# Mutations in an antibody Fv against an Aggregatilinea response regulator

The target is a response regulator from Aggregatilinea.

Target sequence: MPKILVVEDDGDLLYLYGTVLTRRGYGIEPVKRSADALLHLTNEPFDLIILDIGMPDISGLRILEFTHGDARLKQIPVIVVSANEQNASSARAWGVQHFFVKPVKMQDLVTLVDRLLQSSGGETGQT

Starting Fv, with heavy and light chains each numbered sequentially: VH: EVKLLESGPGLVAPSESLSITCTISGFDISKHSISWIRQPPGKGLEWLGVIKEGGSTNFNSLFKSRLSITRDNSKSQVFLEMDSLQTDDTAMYYCAKNISNILLDYWGQGTSVTVSS VL: EIVMTQSPKFMSTSIGDRVNITCKATQNIDEWLTWYQQKPGQSPQALIFLADERQTGVPARFTGSGSGTDFTLTINNVKSEDLADYFCLQVESDELTFGSGTKLEIK

Backbone model:
């Protein structure tokens, strides 16, 4: 079962992401704070990261910096979400290929997540 | 606690303009979408439009030519403006917190607008 | 434009009954539908999103079902506080459309 780390400080939106993606058959680790996200990335594997980088604690970009600088984590696809379209260039500087402007159309997010995980998720290292 | 409160003119003459203010507390309006909805007396709900987190708008096509939605983030206020009112624009007007166009989870109590000569 | 048609427009029921309210879309909207309850003199409140996911605090006697074009809100064991108007909302498109509404009254 592919596992997704979802980093979003708004509890209602985080719950909506979790509900929509769980219905698609994915495991969800919801976190509200960048520090908790870094701890999870250090301690367990993920197949995808959905990351809000327009947050008050400014640590969203730190997560991109952290994953980009780690050979294992760098291979995890990242979808960046932001209320501010201008953050797209900052995300691209850290190798992010997928960016949504809030509010995210859930139909589009689901389509992208399925594309990213179903093309790679069938070859899990379960041994 | 999340709270939305509409305030408007109450009575408007035909052909005039409507301006309603949604005053918000309990969340940052620059990070959330706000929808406007109306309900004519004894009738159903009509979605009017939304102002998105980034400040762009989307409107119900039936009303688009007459609507404007703006905001003032420093005052935590969202504004609905509607032009060329007629008597069938008489309704209760609501603002609501909008989660990704999926869910309107918090609604104001509404403000009544009557269009009459 | 997606038109949502609800039926019945009006229903009178007794406490303890089971009630079905239907909503039909003019085109496929998958599971992208939300149900609202509006008690007399109150603003609408969300009941169910994604066609069948109960909102926090909503009693288990409210269930949603359906996908595509045909959706049902079921109220099991109707209680006096369920006296309300009920609306569906399609959320598949960027232009949201409410259903026509159903008034539920208790005999």
């Amino acid at each position: 079962m592919p596992k997704i780390l979802v980093v979003e400080d708004d509890g209602d939106l985080l719950y909506l992401y979790g509900t929509v993606l769980t219905r698609r058959g994915y495991g969800i680790e919801p976190v509200k704070r960048s520090a908790d996200a870094l701890l999870h990335l250090t301690n367990e594997p993920f197949d995808l990261i959905i990351l809000d980088i327009g947050m008050p604690d400014i640590s969203g970009l730190r997560i991109l910096e952290f994953t980009h600088g780690d050979a294992r984590l760098k291979q995890i696809p990242v979808i960046v979400v932001s209320a501010n379209e201008q953050n797209a260039s900052s995300a691209r500087a850290w190798g992010v290929q997928h960016f949504f402007v809030k509010p995210v159309k859930m139909q589009d997010l689901v389509t992208l997540v399925d594309r990213l995980l179903q093309s790679s998720g069938g070859e899990t290292g379960q041994t | 606690e999340v709270k939305l409160l509409e305030s408007g003119p109450g009575l408007v003459a035909p052909s005039e303009s409507l301006s309603i203010t949604c005053t918000i507390s309990g969340f940052d309006i620059s990070k959330h979408s706000i929808s406007w909805i109306r309900q004519p007396p004894g009738k159903g709900l009509e979605w009017l439009g939304v102002i998105k987190e980034g400040g762009s708008t989307n409107f119900n096509s039936l009303f688009k030519s007459r609507l404007s939605i703006t905001r003032d983030n420093s005052k935590s206020q969202v504004f609905l403006e509607m032009d060329s009112l007629q008597t069938d624009d008489t309704a209760m007007y609501y603002c609501a917190k909008n989660i990704s166009n999926i869910l309107l989870d918090y609604w104001g109590q509404g403000t009544s607008v009557t269009v009459s000569s | 434009e997606i038109v949502m048609t609800q039926s019945p427009k009006f229903m009178s029921t007794s406490i303890g009954d089971r009630v079905n309210i239907t909503c039909k879309a003019t085109q496929n909207i998958d599971e992208w539908l939300t149900w609202y309850q509006q008690k007399p003199g109150q603003s609408p409140q969300a009941l169910i999103f994604l066609a069948d996911e109960r909102q926090t605090g909503v009693p288990a006697r409210f269930t949603g079902s359906g996908s595509g074009t045909d959706f049902t809100l079921t109220i099991n064991n109707v209680k006096s506080e369920d006296l309300a108007d009920y609306f569906c909302l399609q959320v598949e498109s960027d232009e949201l459309t409410f259903g026509s509404g159903t008034k539920l009254e208790i005999k």

Every structure and outcome described here is a computed prediction, and none has been measured.

## 1. Heavy K97H and heavy I102L

In CDR-H3, heavy K97 forms a salt bridge with target D12, and heavy I102 rests against target L16 and M106. With both mutated, predicted binding is greatly reduced, so the starting design stays. The model cannot place the variant reliably. Histidine is mostly neutral, making lost charge pairing a plausible cause, but the two mutations cannot be separated.

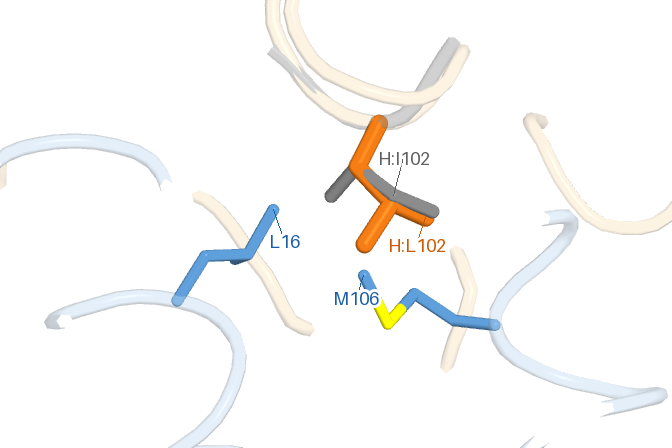
Heavy I102L beside target L16 and M106, with the old side chain gray, the new one orange and target residues blue. Dashes in these pictures mark polar contacts in a single prediction; a bond that most other predictions lack is treated as absent in the text.

## 2. Heavy E53G and light D52Y

Heavy E53 in CDR-H2 lies against target A83, K102 and P103, while light D52 in CDR-L2 pairs with target R23. The modelled interface deteriorates, and neither mutation is kept. Glycine hardly reaches its neighbours, and tyrosine touches R23 without a salt bridge. Either loss may outweigh a new hydrogen bond from heavy S100 to the target V104 backbone.

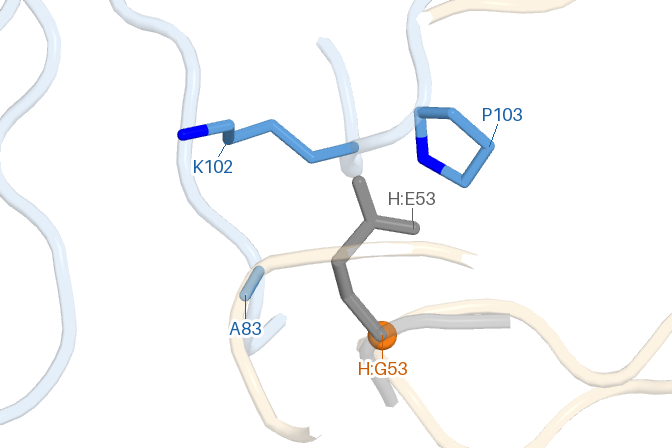
Heavy E53G with target A83, K102 and P103.

## 3. Heavy K97D and light V91S

This step replaces the lysine paired with target D12, along with light V91 in CDR-L3, which makes a backbone hydrogen bond to target Q107. By the model, the variant is far less likely to bind, and it is discarded. Its placement is too uncertain to assign contacts. Aspartate would probably repel D12, though the serine may also contribute.

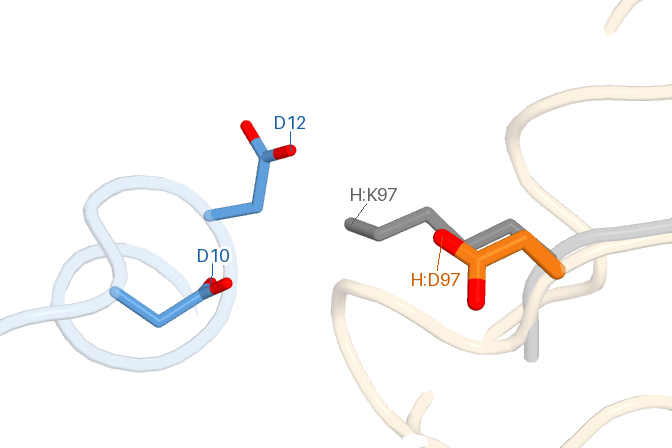
Heavy K97D laid onto the earlier design's pose, near target D10 and D12.

## 4. Heavy K52W and light E92D

Heavy K52 in CDR-H2 touches target P103, and light E92 in CDR-L3 makes a backbone hydrogen bond to target Q107. Predicted affinity is higher, making this the best design so far. Tryptophan keeps the P103 contact, which heavy E53 loses, and light D92 makes its backbone bond to target K105. Aromatic rings sit well against proline, which may explain the gain, but either mutation could be responsible.

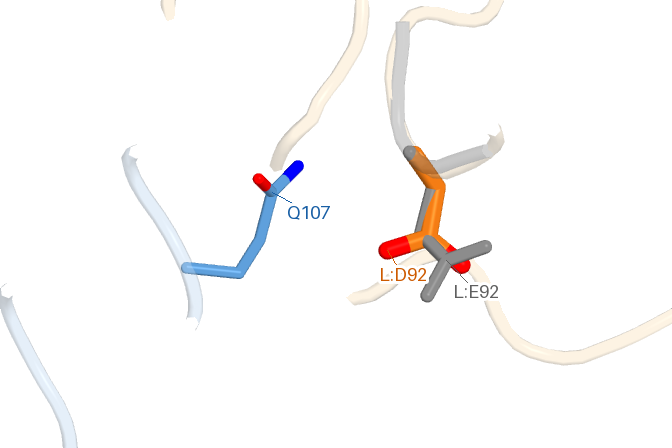
Light E92D with target Q107.

## 5. Heavy I99S

Heavy I99 in CDR-H3 sits against target D12, L13 and L16. Predicted binding is essentially unchanged with serine, and isoleucine stays. The small side chain only grazes these residues, and heavy I102 loses L16. Meanwhile, heavy N101 gains contact with target K105 and hydrogen bonds to target Q107 and the M106 backbone, which may offset the losses.

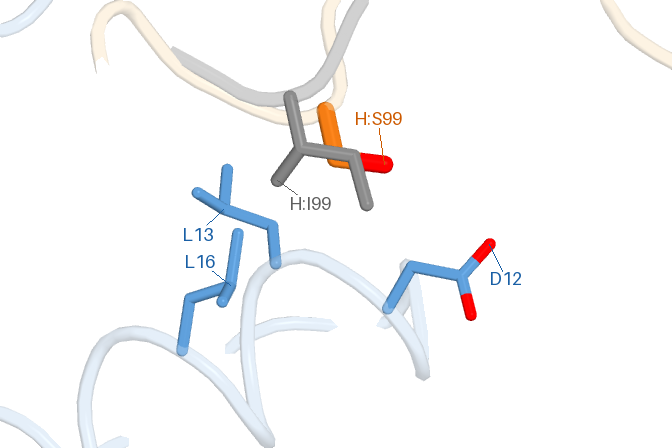
Heavy I99S with target D12, L13 and L16.

## 6. Heavy S100N

Heavy S100 in CDR-H3 only brushes target L13, L16, V104 and M106. The modelled interface improves, and the mutation is carried forward. Asparagine rests against M106 and hydrogen bonds to the backbones of V104 and M106. The larger side chain probably helps by engaging a surface that serine scarcely reaches.

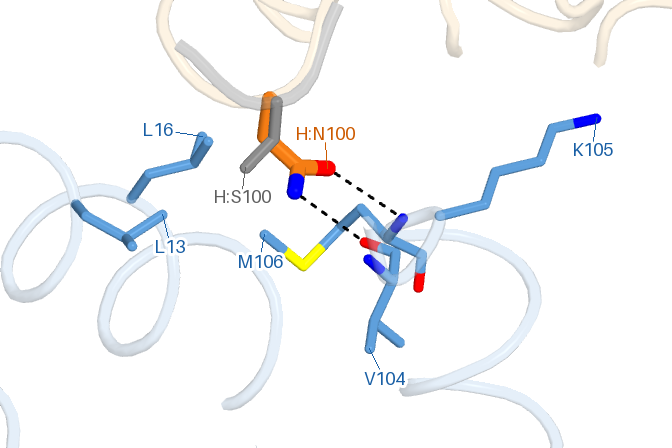
Heavy S100N among target L13, L16, V104, K105 and M106.

## 7. Heavy I102V

Heavy I102 contacts target L16 and M106. Shortening it by one carbon leaves predicted affinity about level with the best design so far, which stands. Valine keeps the L16 contact and gives up M106, suggesting that reaching M106 from here adds little.

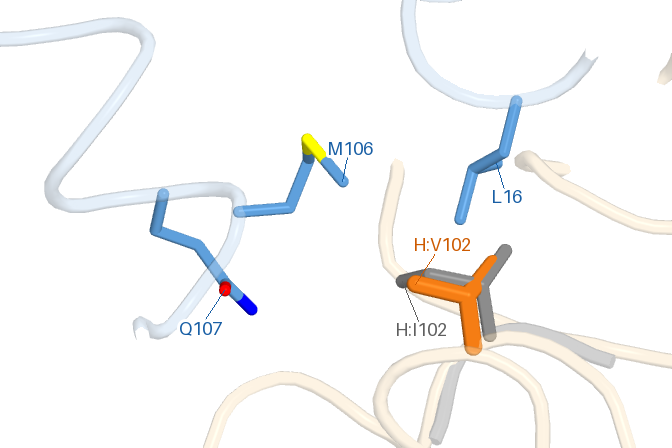
Heavy I102V with target L16, M106 and Q107.

## 8. Heavy K97T and light E53D

Heavy K97 pairs with target D12, while light E53 in CDR-L2 lies along target T19 and R23 and forms a salt bridge with the latter. Together the mutations are expected to hurt, and both are dropped. Threonine finds no lasting target contact. The shorter aspartate keeps the R23 bridge but loses the packing. Losing the D12 bridge fits every replacement of heavy K97, although each comes with a second mutation.

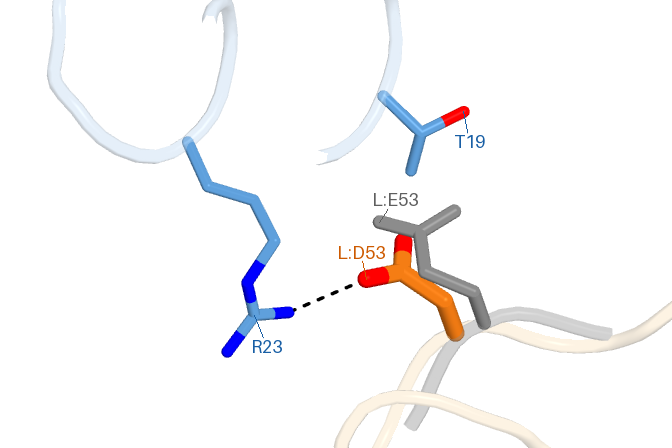
Light E53D with target T19 and R23.

## 9. Light L50K and light E53Q

Light L50 in CDR-L2 touches target T19, V20 and R23, with a backbone hydrogen bond to R23. Light E53 touches T19 and pairs with R23. Predicted affinity is much lower, and the variant is set aside. No dependable arrangement of the complex emerges. Adding a positive charge and removing a negative one beside arginine is probably unfavorable, as is losing leucine's nonpolar surface.

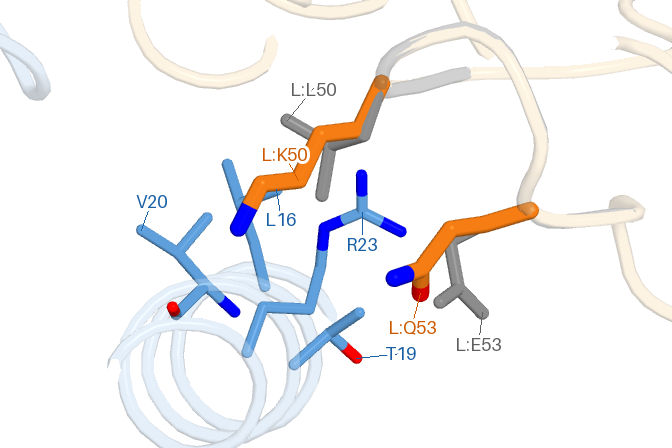
Light L50K and E53Q laid onto the earlier design's pose, near target L16, T19, V20 and R23.

## 10. Heavy I99M and light E31Q

Heavy I99 meets target D12, L13 and L16, and light E31 in CDR-L1 has only marginal contact with target R23. Predicted binding is reduced, so neither mutation is retained. Glutamine gains a hydrogen bond to R23, but methionine loses L13 and light L50 loses target T19. Since serine at heavy 99 is tolerated, losing L13 is a weak explanation, and the contacts leave the cause unclear.

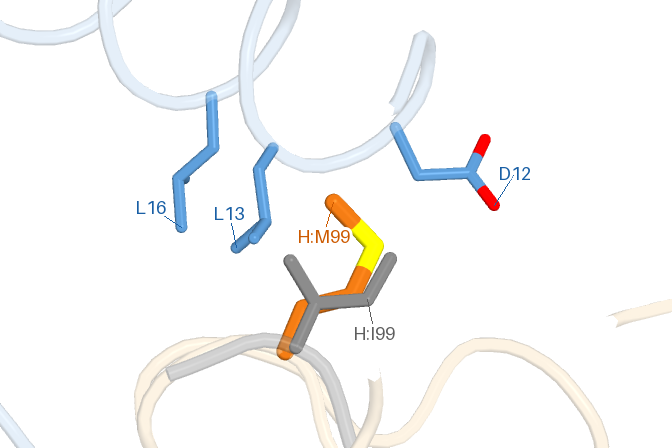
Heavy I99M with target D12, L13 and L16.

## 11. Heavy E53Q and heavy N100A

Heavy E53 now touches target A83 and forms a salt bridge with target K102, while heavy N100 bonds to the target backbone at V104 and M106. The model makes this variant less likely to bind, and it is rejected. Glutamine touches K102 without the bridge, alanine makes only faint contact, and light D92 loses its backbone bond to target K105. Lost charge pairing, shorter reach at heavy 100, or both may be responsible.

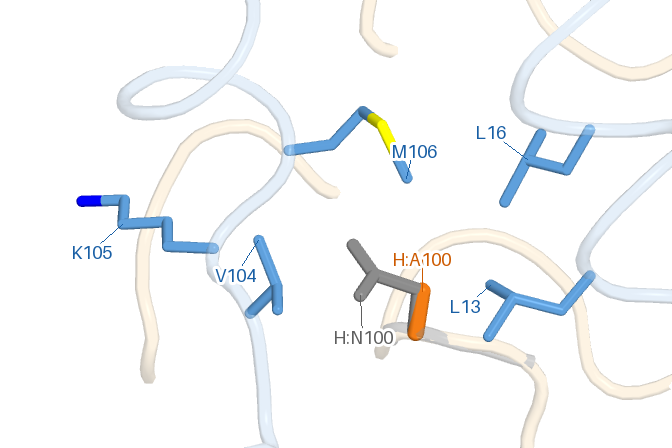
Heavy N100A among target L13, L16, V104, K105 and M106.

## 12. Heavy N98D

Heavy N98 in CDR-H3 has no consistent contact with the target. The mutation is expected to make little difference, and it is not adopted. Aspartate also stays clear of the target, which probably explains the tolerance. Light D92 loses a backbone bond to target Q107 at no evident cost.

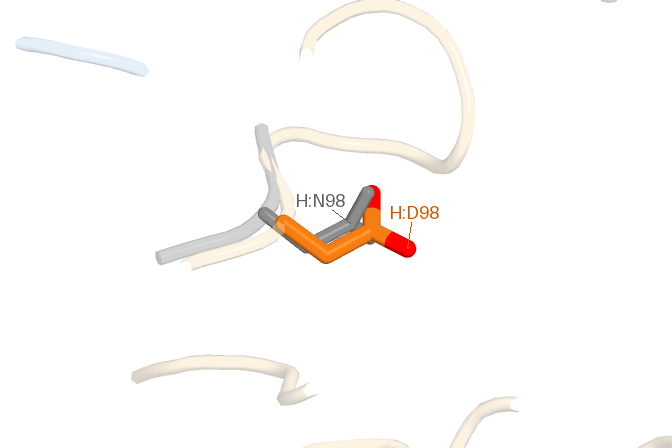
Heavy N98D, with no target residue close enough to draw.

## 13. Heavy H32K

Heavy H32 in CDR-H1 touches target D10 and hydrogen bonds to it. With lysine, predicted binding is improved, giving a new best design so far. Heavy K32 forms salt bridges with both target D10 and D12, while light L50 loses contact with target T19. A flexible, fully charged side chain likely suits this acidic patch better than histidine does.

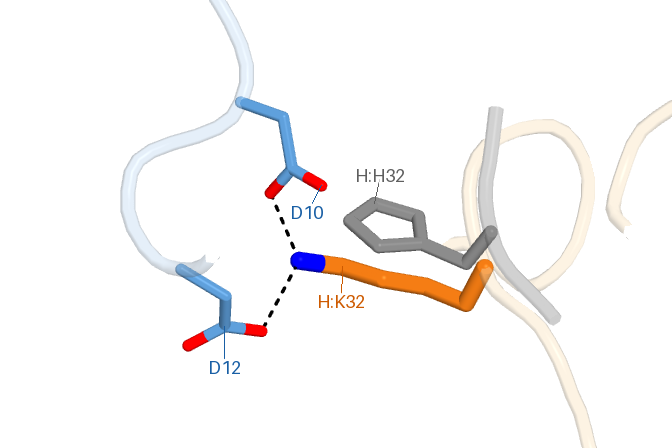
Heavy H32K with target D10 and D12.

## 14. Heavy N100M

Heavy N100 now touches target L16 and bonds to the target V104 and M106 backbones. Methionine leaves predicted affinity about the same, so asparagine stays. The new side chain nestles among target L13, L16, Y17, V104 and M106. Heavy I102 gains contact with M106, and light D92 loses its backbone bond to target Q107. Broader nonpolar contact appears to compensate for the lost hydrogen bonds.

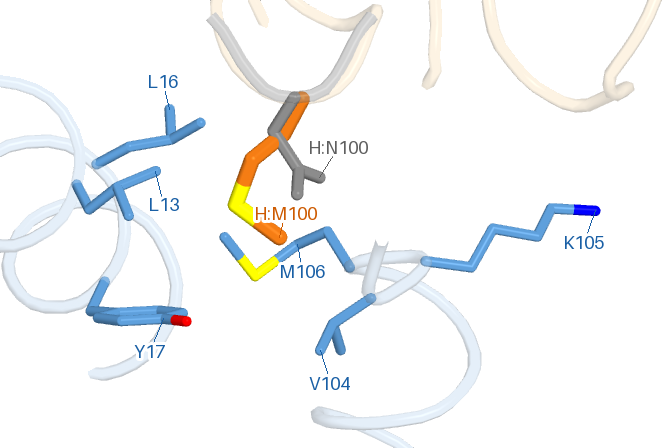
Heavy N100M among target L13, L16, Y17, V104, K105 and M106.

## What the predictions favor

The best design overall comes from step 13 and carries heavy H32K, K52W and S100N with light E92D. Its predicted binding is greatly improved over the start, and its interface is modelled with confidence.

Final Fv: VH: EVKLLESGPGLVAPSESLSITCTISGFDISKKSISWIRQPPGKGLEWLGVIWEGGSTNFNSLFKSRLSITRDNSKSQVFLEMDSLQTDDTAMYYCAKNINNILLDYWGQGTSVTVSS VL: EIVMTQSPKFMSTSIGDRVNITCKATQNIDEWLTWYQQKPGQSPQALIFLADERQTGVPARFTGSGSGTDFTLTINNVKSEDLADYFCLQVDSDELTFGSGTKLEIK

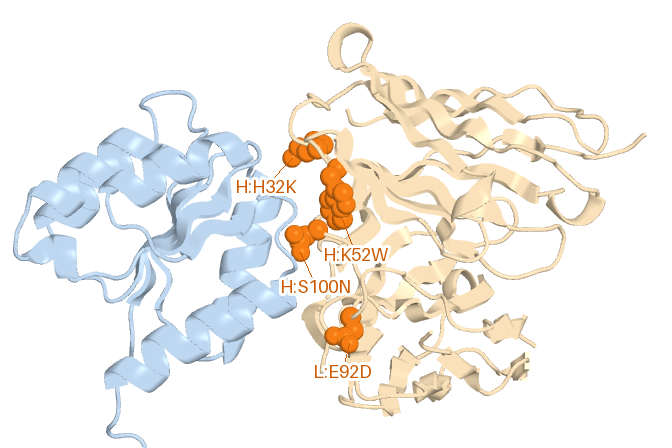
The final complex, with the target pale blue, the binder pale orange and side chains that differ from the start as orange spheres.

The predictions favor lysines facing the target's acidic patch: heavy K31 at D9, heavy K32 at D10 and D12, and heavy K97 at D12. Around the target's T19, V20 and R23, they favor nonpolar light L50 and acidic light D52 and E53. Target K102 and P103 appear to suit acidic heavy E53 and aromatic heavy W52. Of these preferences, only heavy K32 is isolated by a single mutation. Light W32 and F49, never varied, supply aromatic contacts, while light V91 and D92 add backbone hydrogen bonds.

Heavy 100 does best in the model with a side chain that reaches target V104 and M106, through either hydrogen bonds or nonpolar contact. Heavy 99 and 102 tolerate smaller residues. The changes to avoid, as inferred from paired mutations, are removing the positive charge at heavy 97, removing the acids facing target R23 or K102, and placing a lysine beside R23.